Mutating a nanobody against UPF0159 protein Ta1429

The target is UPF0159 protein Ta1429, from Thermoplasma acidophilum.

Target sequence: EKVRLIKYSNEREEMQKVLALLMYPFAEDASGIISRIKAMELSEASAILERIRDLRKNRRMKVGRPFEAVNYVFEVTTNYGAFRDLQRHRFLSIVRKPLTVSYGFDVPPIIAKMPDLSEEYAEAMKDAERVYRIIKERYGAWIAQYAVPFAYRYPVVFTTNLAEATYFIELRSTPQAHFDLRDIAIRMYNEIKSVHPSLAGIIKFV

Starting nanobody, numbered sequentially along the chain: QVQLVESGGALVQPGGSLRLSCAASGFTFSDYQMRWYRQAPGKEREWVAAISYEGGSTAYEDSVKGRFTISRDDARNTVYLQMNSLKPEDTAVYYCAKEGDYSRGEYEFDSWGQGTQVTVSS

Computed backbone of the complex, before any changes:
Amino acid sequence: EKVRLIKYSNEREEMQKVLALLMYPFAEDASGIISRIKAMELSEASAILERIRDLRKNRRMKVGRPFEAVNYVFEVTTNYGAFRDLQRHRFLSIVRKPLTVSYGFDVPPIIAKMPDLSEEYAEAMKDAERVYRIIKERYGAWIAQYAVPFAYRYPVVFTTNLAEATYFIELRSTPQAHFDLRDIAIRMYNEIKSVHPSLAGIIKFV
Amino acid sequence: QVQLVESGGALVQPGGSLRLSCAASGFTFSDYQMRWYRQAPGKEREWVAAISYEGGSTAYEDSVKGRFTISRDDARNTVYLQMNSLKPEDTAVYYCAKEGDYSRGEYEFDSWGQGTQVTVSS
């Protein structure tokens, strides 16, 4: 899978936490807010989120600090070029492994249309893989990674929160975004929708 | 001992409808989000639909939005997938899934049923 959501929390608990943080500045006391939130039906909670969603007029308007309380861990498997673009987003905490040949490689579309060049490209990639394996056996994985061409894929793990994920998804899902990042952004959106269908409603400009 | 049993898969013509069911046991059903996934031959398993705890919100993969409806009956511990306007690309094994629990430093993956085959062909 190109994008996997590998860590998230139960939606009921996340909804209650976000609502508490949203409502606290306007409350006379915290115990009253907690009691109201615990009694709140999901439809009422979703209506509050929908109101917040409606107040956002464009994708540059952030969703607010209460949504920083909802955390996610993603694993993304992509080529190195897309990874470099991904890591330019300072709000992502990224952990990576050494580059490897284990996840296959991408063939540029222009080469894929030409069978002769496609075969030569694949042979070059296989030669690089052979060199990688020799170096890895002799000197270990960290040194061997320098033999891995940029076309090879590898998994990267990063952490984010719903506020930052919303910003990233809305920024990179536009037609102007680089295709690789747009695809990642849309897949992240679908992953969040799959586990947090109510909270995902805050993500408006996809 | 989470158990999920899918049923209702069949062969249908394009444009037809089908309703899948998933009977659940071994956990407090109303506390968990339920999901449907599918896997077509030679493809990775993909998410199809999700329904929140207590059924308040639903979400769908873009290719099925407007055609499929997920629902749940907490009294019967059952989640459903109503599939309308079926297309050949909907052909897959459909899996019911229970939202995973949290664990120390590691996410516990969803629990899965064995799946039910849906085939859309003329």

Every structure and outcome here is a computed prediction, and none has been confirmed by experiment.

1. How would binding to the target shift if the binder took on Q33→K in CDR1 and E106→S in CDR3? Result: It would probably not shift, as the prediction is equally poor. The mutations add a positive charge and remove a negative one, but neither design settles into a reliable pose, so there are no contacts to compare. The starting nanobody remains the working design.

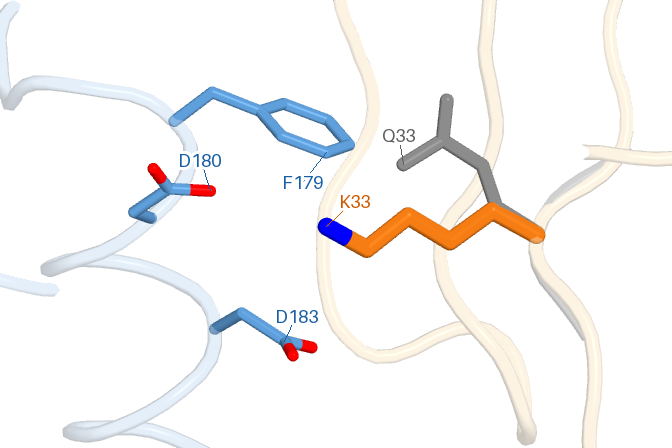
Q33→K near target F179, D180 and D183, with the old binder laid onto the new pose, the old side chain gray, the new one orange and target residues blue. The close-ups each come from a single predicted structure, whose polar contacts are dashed; the discussion ignores those that don't recur across predictions.

2. With Q33→K alone, is predicted binding tightened or loosened? Result: Seemingly neither. Trading a neutral amide for a positive amine in CDR1 leaves the binder's placement just as uncertain, and the mutation is dropped.

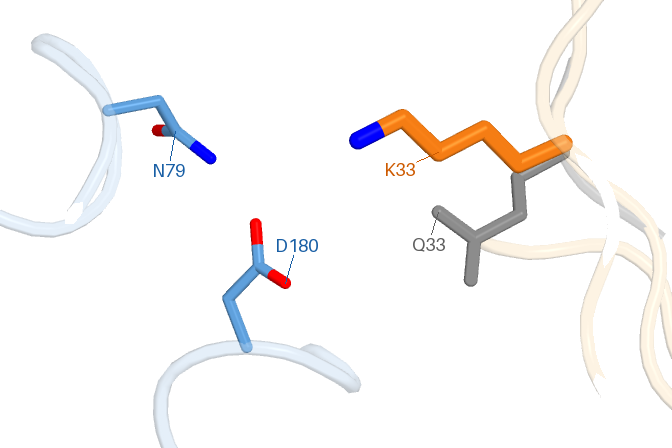
Q33→K near target N79 and D180, with the old binder laid onto the new pose.

3. Which word fits the predicted binding of the S103→T, R104→G mutant: stronger or weaker? Result: Stronger. The binder now adopts a definite pose, although neither new CDR3 residue keeps a contact with the target. Binder Q33 hydrogen-bonds to the backbone of target V195, A59 rests against target K193 and P197, and Y107 against target K7 and Y8. Replacing a long, charged arginine with flexible glycine may let the loop settle, but threonine could also contribute. Both mutations enter the working design.

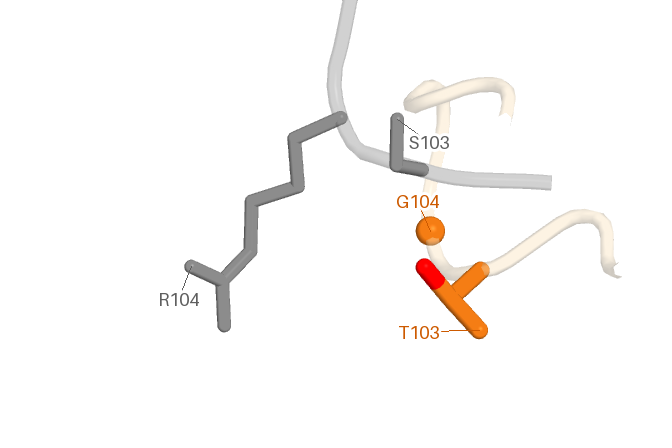
S103→T and R104→G, with the old binder laid onto the new pose and no target residue close enough to draw.

4. Do Q33→R, G104→W and E106→S hurt the binder's predicted binding? Result: Yes, probably. The mutant has no dependable pose. Binder Q33 had fitted against target V195 and P197 while bonding to the V195 backbone, and a longer, charged arginine may not suit that space. Binder positions 104 and 106 had no lasting contacts, but changes there could disturb the loop. The working design stays.

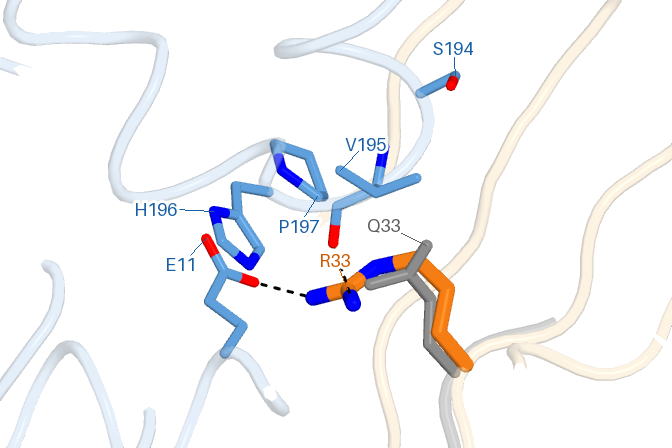
Q33→R with target E11, S194, V195, H196 and P197.

5. Do G56→S, G104→W and E106→S reduce the binder's predicted affinity for the target? Result: Yes, they reduce it. The pose again becomes uncertain. Binder G56 in CDR2 had only grazed target L42, and the other two positions held no stable contact, so their contacts explain little. Losing two glycines may deny the loops backbone shapes they need. None of the mutations is kept.

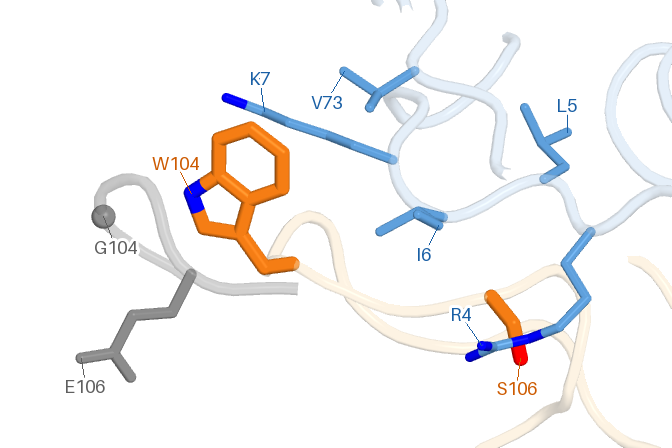
G104→W and E106→S near target R4, L5, I6, K7 and V73, with the old binder laid onto the new pose.

6. How would binding shift if the binder took on Q33→Y, A59→K and Y107→E? Result: It is predicted to weaken. All three mutations replace contact residues, and no clear pose survives. Tyrosine may crowd the glutamine's site at target V195, lysine puts a positive charge where alanine lay against target K193, and glutamate removes the ring that rested on target K7 and Y8. Any of these could be responsible, and all are discarded.

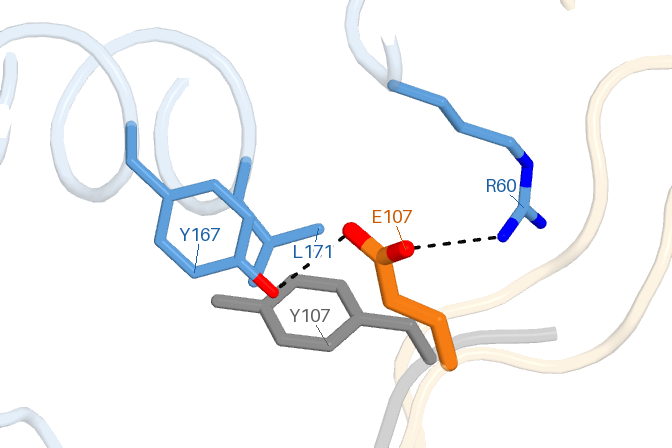
Y107→E near target R60, Y167 and L171, with the old binder laid onto the new pose.

7. With T103→V, G104→Y and E106→S, is predicted binding tightened or loosened? Result: Tightened, by the look of it. None of these CDR3 positions holds the target before or after, but contacts shift elsewhere. Binder Y53 and Y107 gain hydrogen bonds to target N10, and binder S57 gains one to target S46. Binder E99 loses its bond to N10, E54 its bond to the target L42 backbone, and Y107 its packing against target K7. The benefit appears indirect, perhaps through loop shape. All three are carried forward.

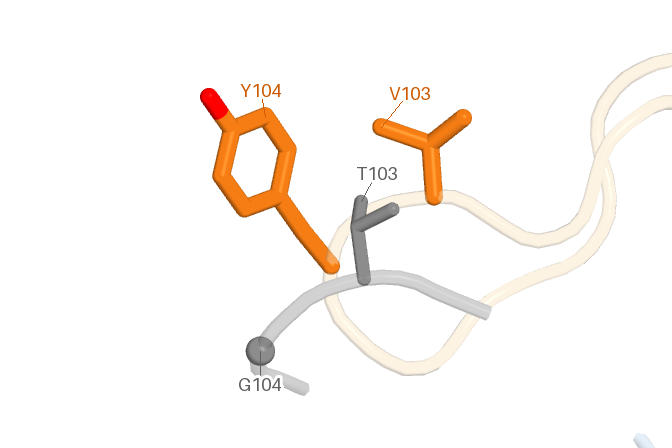
T103→V and G104→Y, with no target residue close enough to draw.

8. Which word fits the predicted binding of the Y104→W, F109→Y mutant: stronger or weaker? Result: Far weaker. The binder loses its defined pose, although neither CDR3 residue had a persistent target contact, so the contacts do not explain the drop. A larger ring at 104 or an added hydroxyl at 109 might upset the loop's own packing. The working design is unchanged.

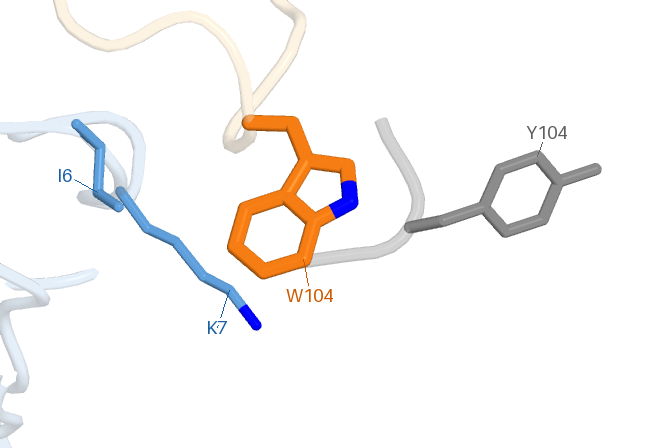
Y104→W near target I6 and K7, with the old binder laid onto the new pose.

9. Do A50→T and S106→Y hurt the binder's predicted binding? Result: No, they help greatly. Binder A50 in CDR2 simply lay against target S194. Threonine keeps that contact, hydrogen-bonds to the S194 backbone and reaches target P197. Its hydroxyl and methyl groups seem well matched to a helix end that offers backbone atoms beside a nonpolar proline. Binder Y106 only brushes target K7, where serine had no regular contact. Elsewhere, binder G55 gains a backbone-to-backbone hydrogen bond with target S43, and Q33 stops packing against P197. The contacts point toward T50, but neither mutation is tested alone. Both join the working design.

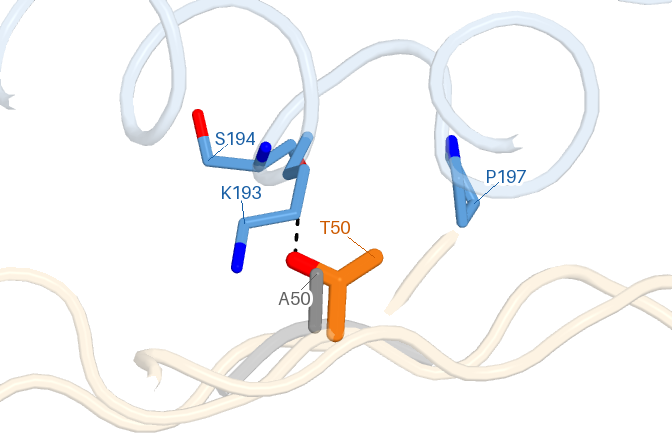
A50→T with target K193, S194 and P197.

10. Does Y104→K reduce the binder's predicted affinity? Result: No, it raises it slightly. Neither side chain stays in touch with the target, so contacts offer no explanation. A flexible, charged lysine may simply suit a position that faces water. K104 is kept.

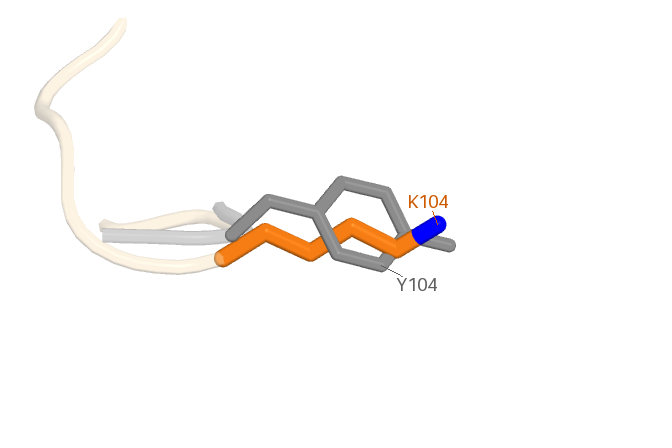
Y104→K, with no target residue close enough to draw.

11. How would binding shift if the binder took on R35→F and Y102→Q? Result: It is expected to weaken sharply. Binder R35 in CDR1 had hydrogen-bonded to the backbone of target S194 and leaned on V195, while binder Y102 both bonded to and packed against target S9. Phenylalanine cannot donate the arginine's hydrogen bond, and glutamine lacks the tyrosine's broad ring. Either loss could explain why the mutant cannot be placed reliably. Both mutations are dropped.

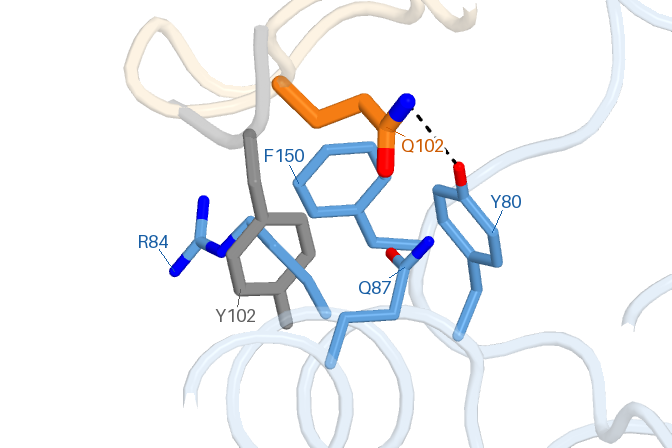
Y102→Q near target Y80, R84, Q87 and F150, with the old binder laid onto the new pose.

12. With T58→I, is predicted binding tightened or loosened? Result: Seemingly neither. Both side chains at this CDR2 position only skim target P197, so the more hydrophobic isoleucine probably finds little to bury. Binder Y106 gains packing against target K7, while binder R35, T50 and Y53 lose theirs against target V195, P197 and L42, respectively. The working design retains T58.

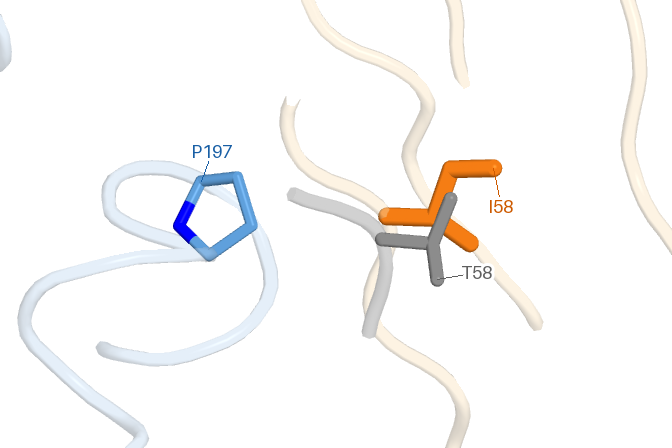
T58→I with target P197.

13. Which word fits the predicted binding of the Q33→K, Y53→W, Y106→S mutant: stronger or weaker? Result: Weaker. In the working design, Q33 hydrogen-bonds to target E11 and the V195 backbone. Lysine keeps the backbone bond, forms a salt bridge with E11 and meets target P197. Binder W53 still lies against target R12 and L42 but, lacking tyrosine's hydroxyl, makes no bond to N10. That loss may outweigh the salt bridge. Binder position 106 has no firm contact either way, though it could act through the loop. Nothing is carried forward.

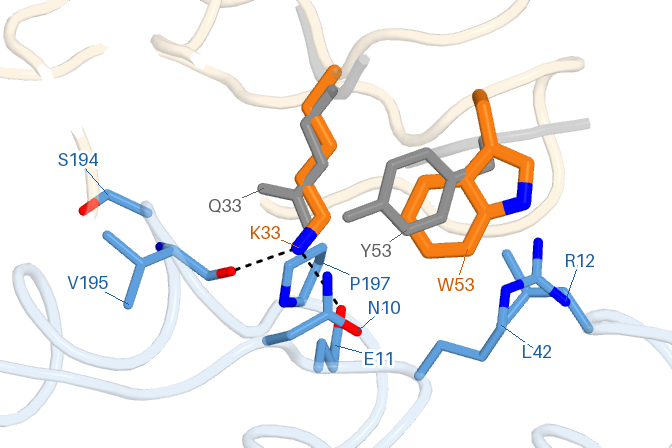
Q33→K and Y53→W with target N10, E11, R12, L42, V195 and P197.

14. Do D31→E, Q33→K and S52→N hurt the binder's predicted binding? Result: No, it is essentially unchanged. Binder position 31 engages the target in neither form, and K33 again pairs with target E11. Where binder S52 made only glancing contacts, asparagine hydrogen-bonds to target E11 and S198 and presses against L42 and P197. Binder E54 also gains bonds to the target backbone at L42 and S43, but Y53 loses its bond to N10. That loss, or the cost of burying more polar groups, may cancel the gains. The working design stands.

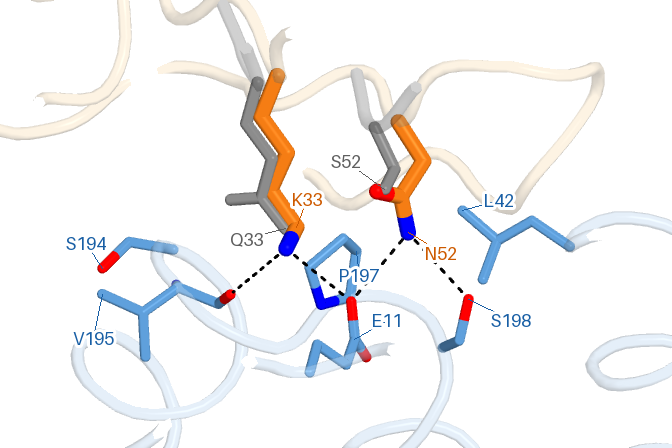
Q33→K and S52→N with target E11, L42, V195, P197 and S198.

15. Do Q33→K, S52→T and Y106→S reduce the binder's predicted affinity? Result: Yes, slightly. Binder K33 forms its salt bridge with target E11, T52 sits against target P197, and position 106 still has no consistent contact. Once more, binder Y53 loses its hydrogen bond to target N10, which may offset the additions, although no single mutation can be blamed. None is kept.

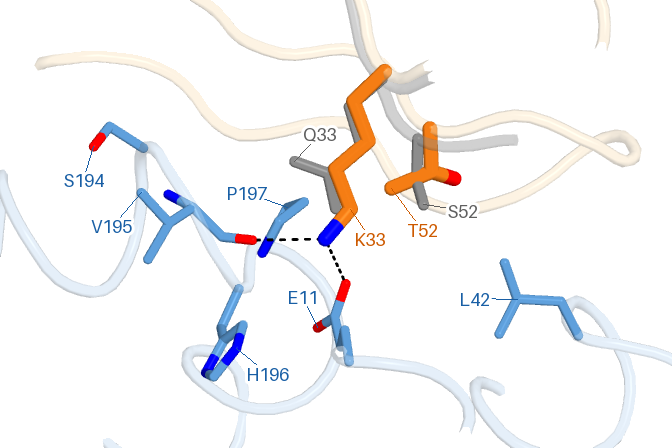
Q33→K and S52→T with target E11, L42, V195, H196 and P197.

The best design overall is mutant 10, which differs from the start by A50→T, S103→V, R104→K and E106→Y. It is predicted to bind far better, with a confidently modelled interface.

Final sequence: QVQLVESGGALVQPGGSLRLSCAASGFTFSDYQMRWYRQAPGKEREWVATISYEGGSTAYEDSVKGRFTISRDDARNTVYLQMNSLKPEDTAVYYCAKEGDYVKGYYEFDSWGQGTQVTVSS

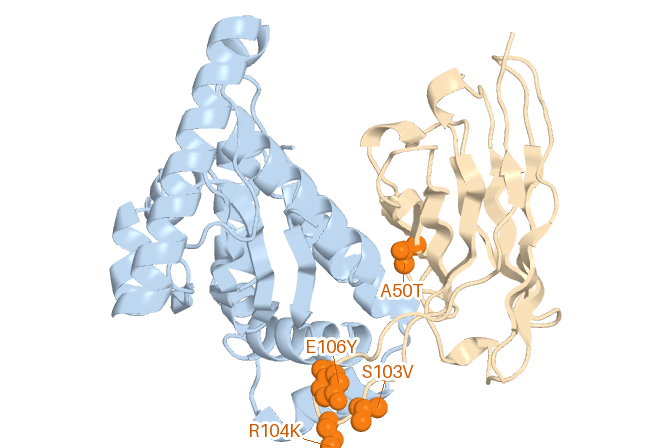
The final complex, with the target pale blue, the binder pale orange and side chains that differ from the start as orange spheres.

The predictions favor a binder that grips the target's helix end and loop from K193 to S198. Binder Q33, R35 and T50 supply hydrogen-bonding side chains for the backbone of target S194 and V195. Small S57 and A59 fit against target P197, aromatic W47 lies along the helix, and acidic D62 pairs with target K193. Binder tyrosines 53, 102 and 107 combine packing with hydrogen bonds along target Y8 to R12, while the G55 backbone bonds to target S43.

Binder positions 103 and 104 appear to matter without holding the target, and the best model has valine and lysine there. The predictions argue against replacing the interface tyrosines or R35, and against tryptophan at 104, although each was tried only alongside other mutations. They also favor preserving the hydrogen bond from binder Y53 to target N10, since no mutant that exchanges it for a salt bridge to target E11 comes out ahead.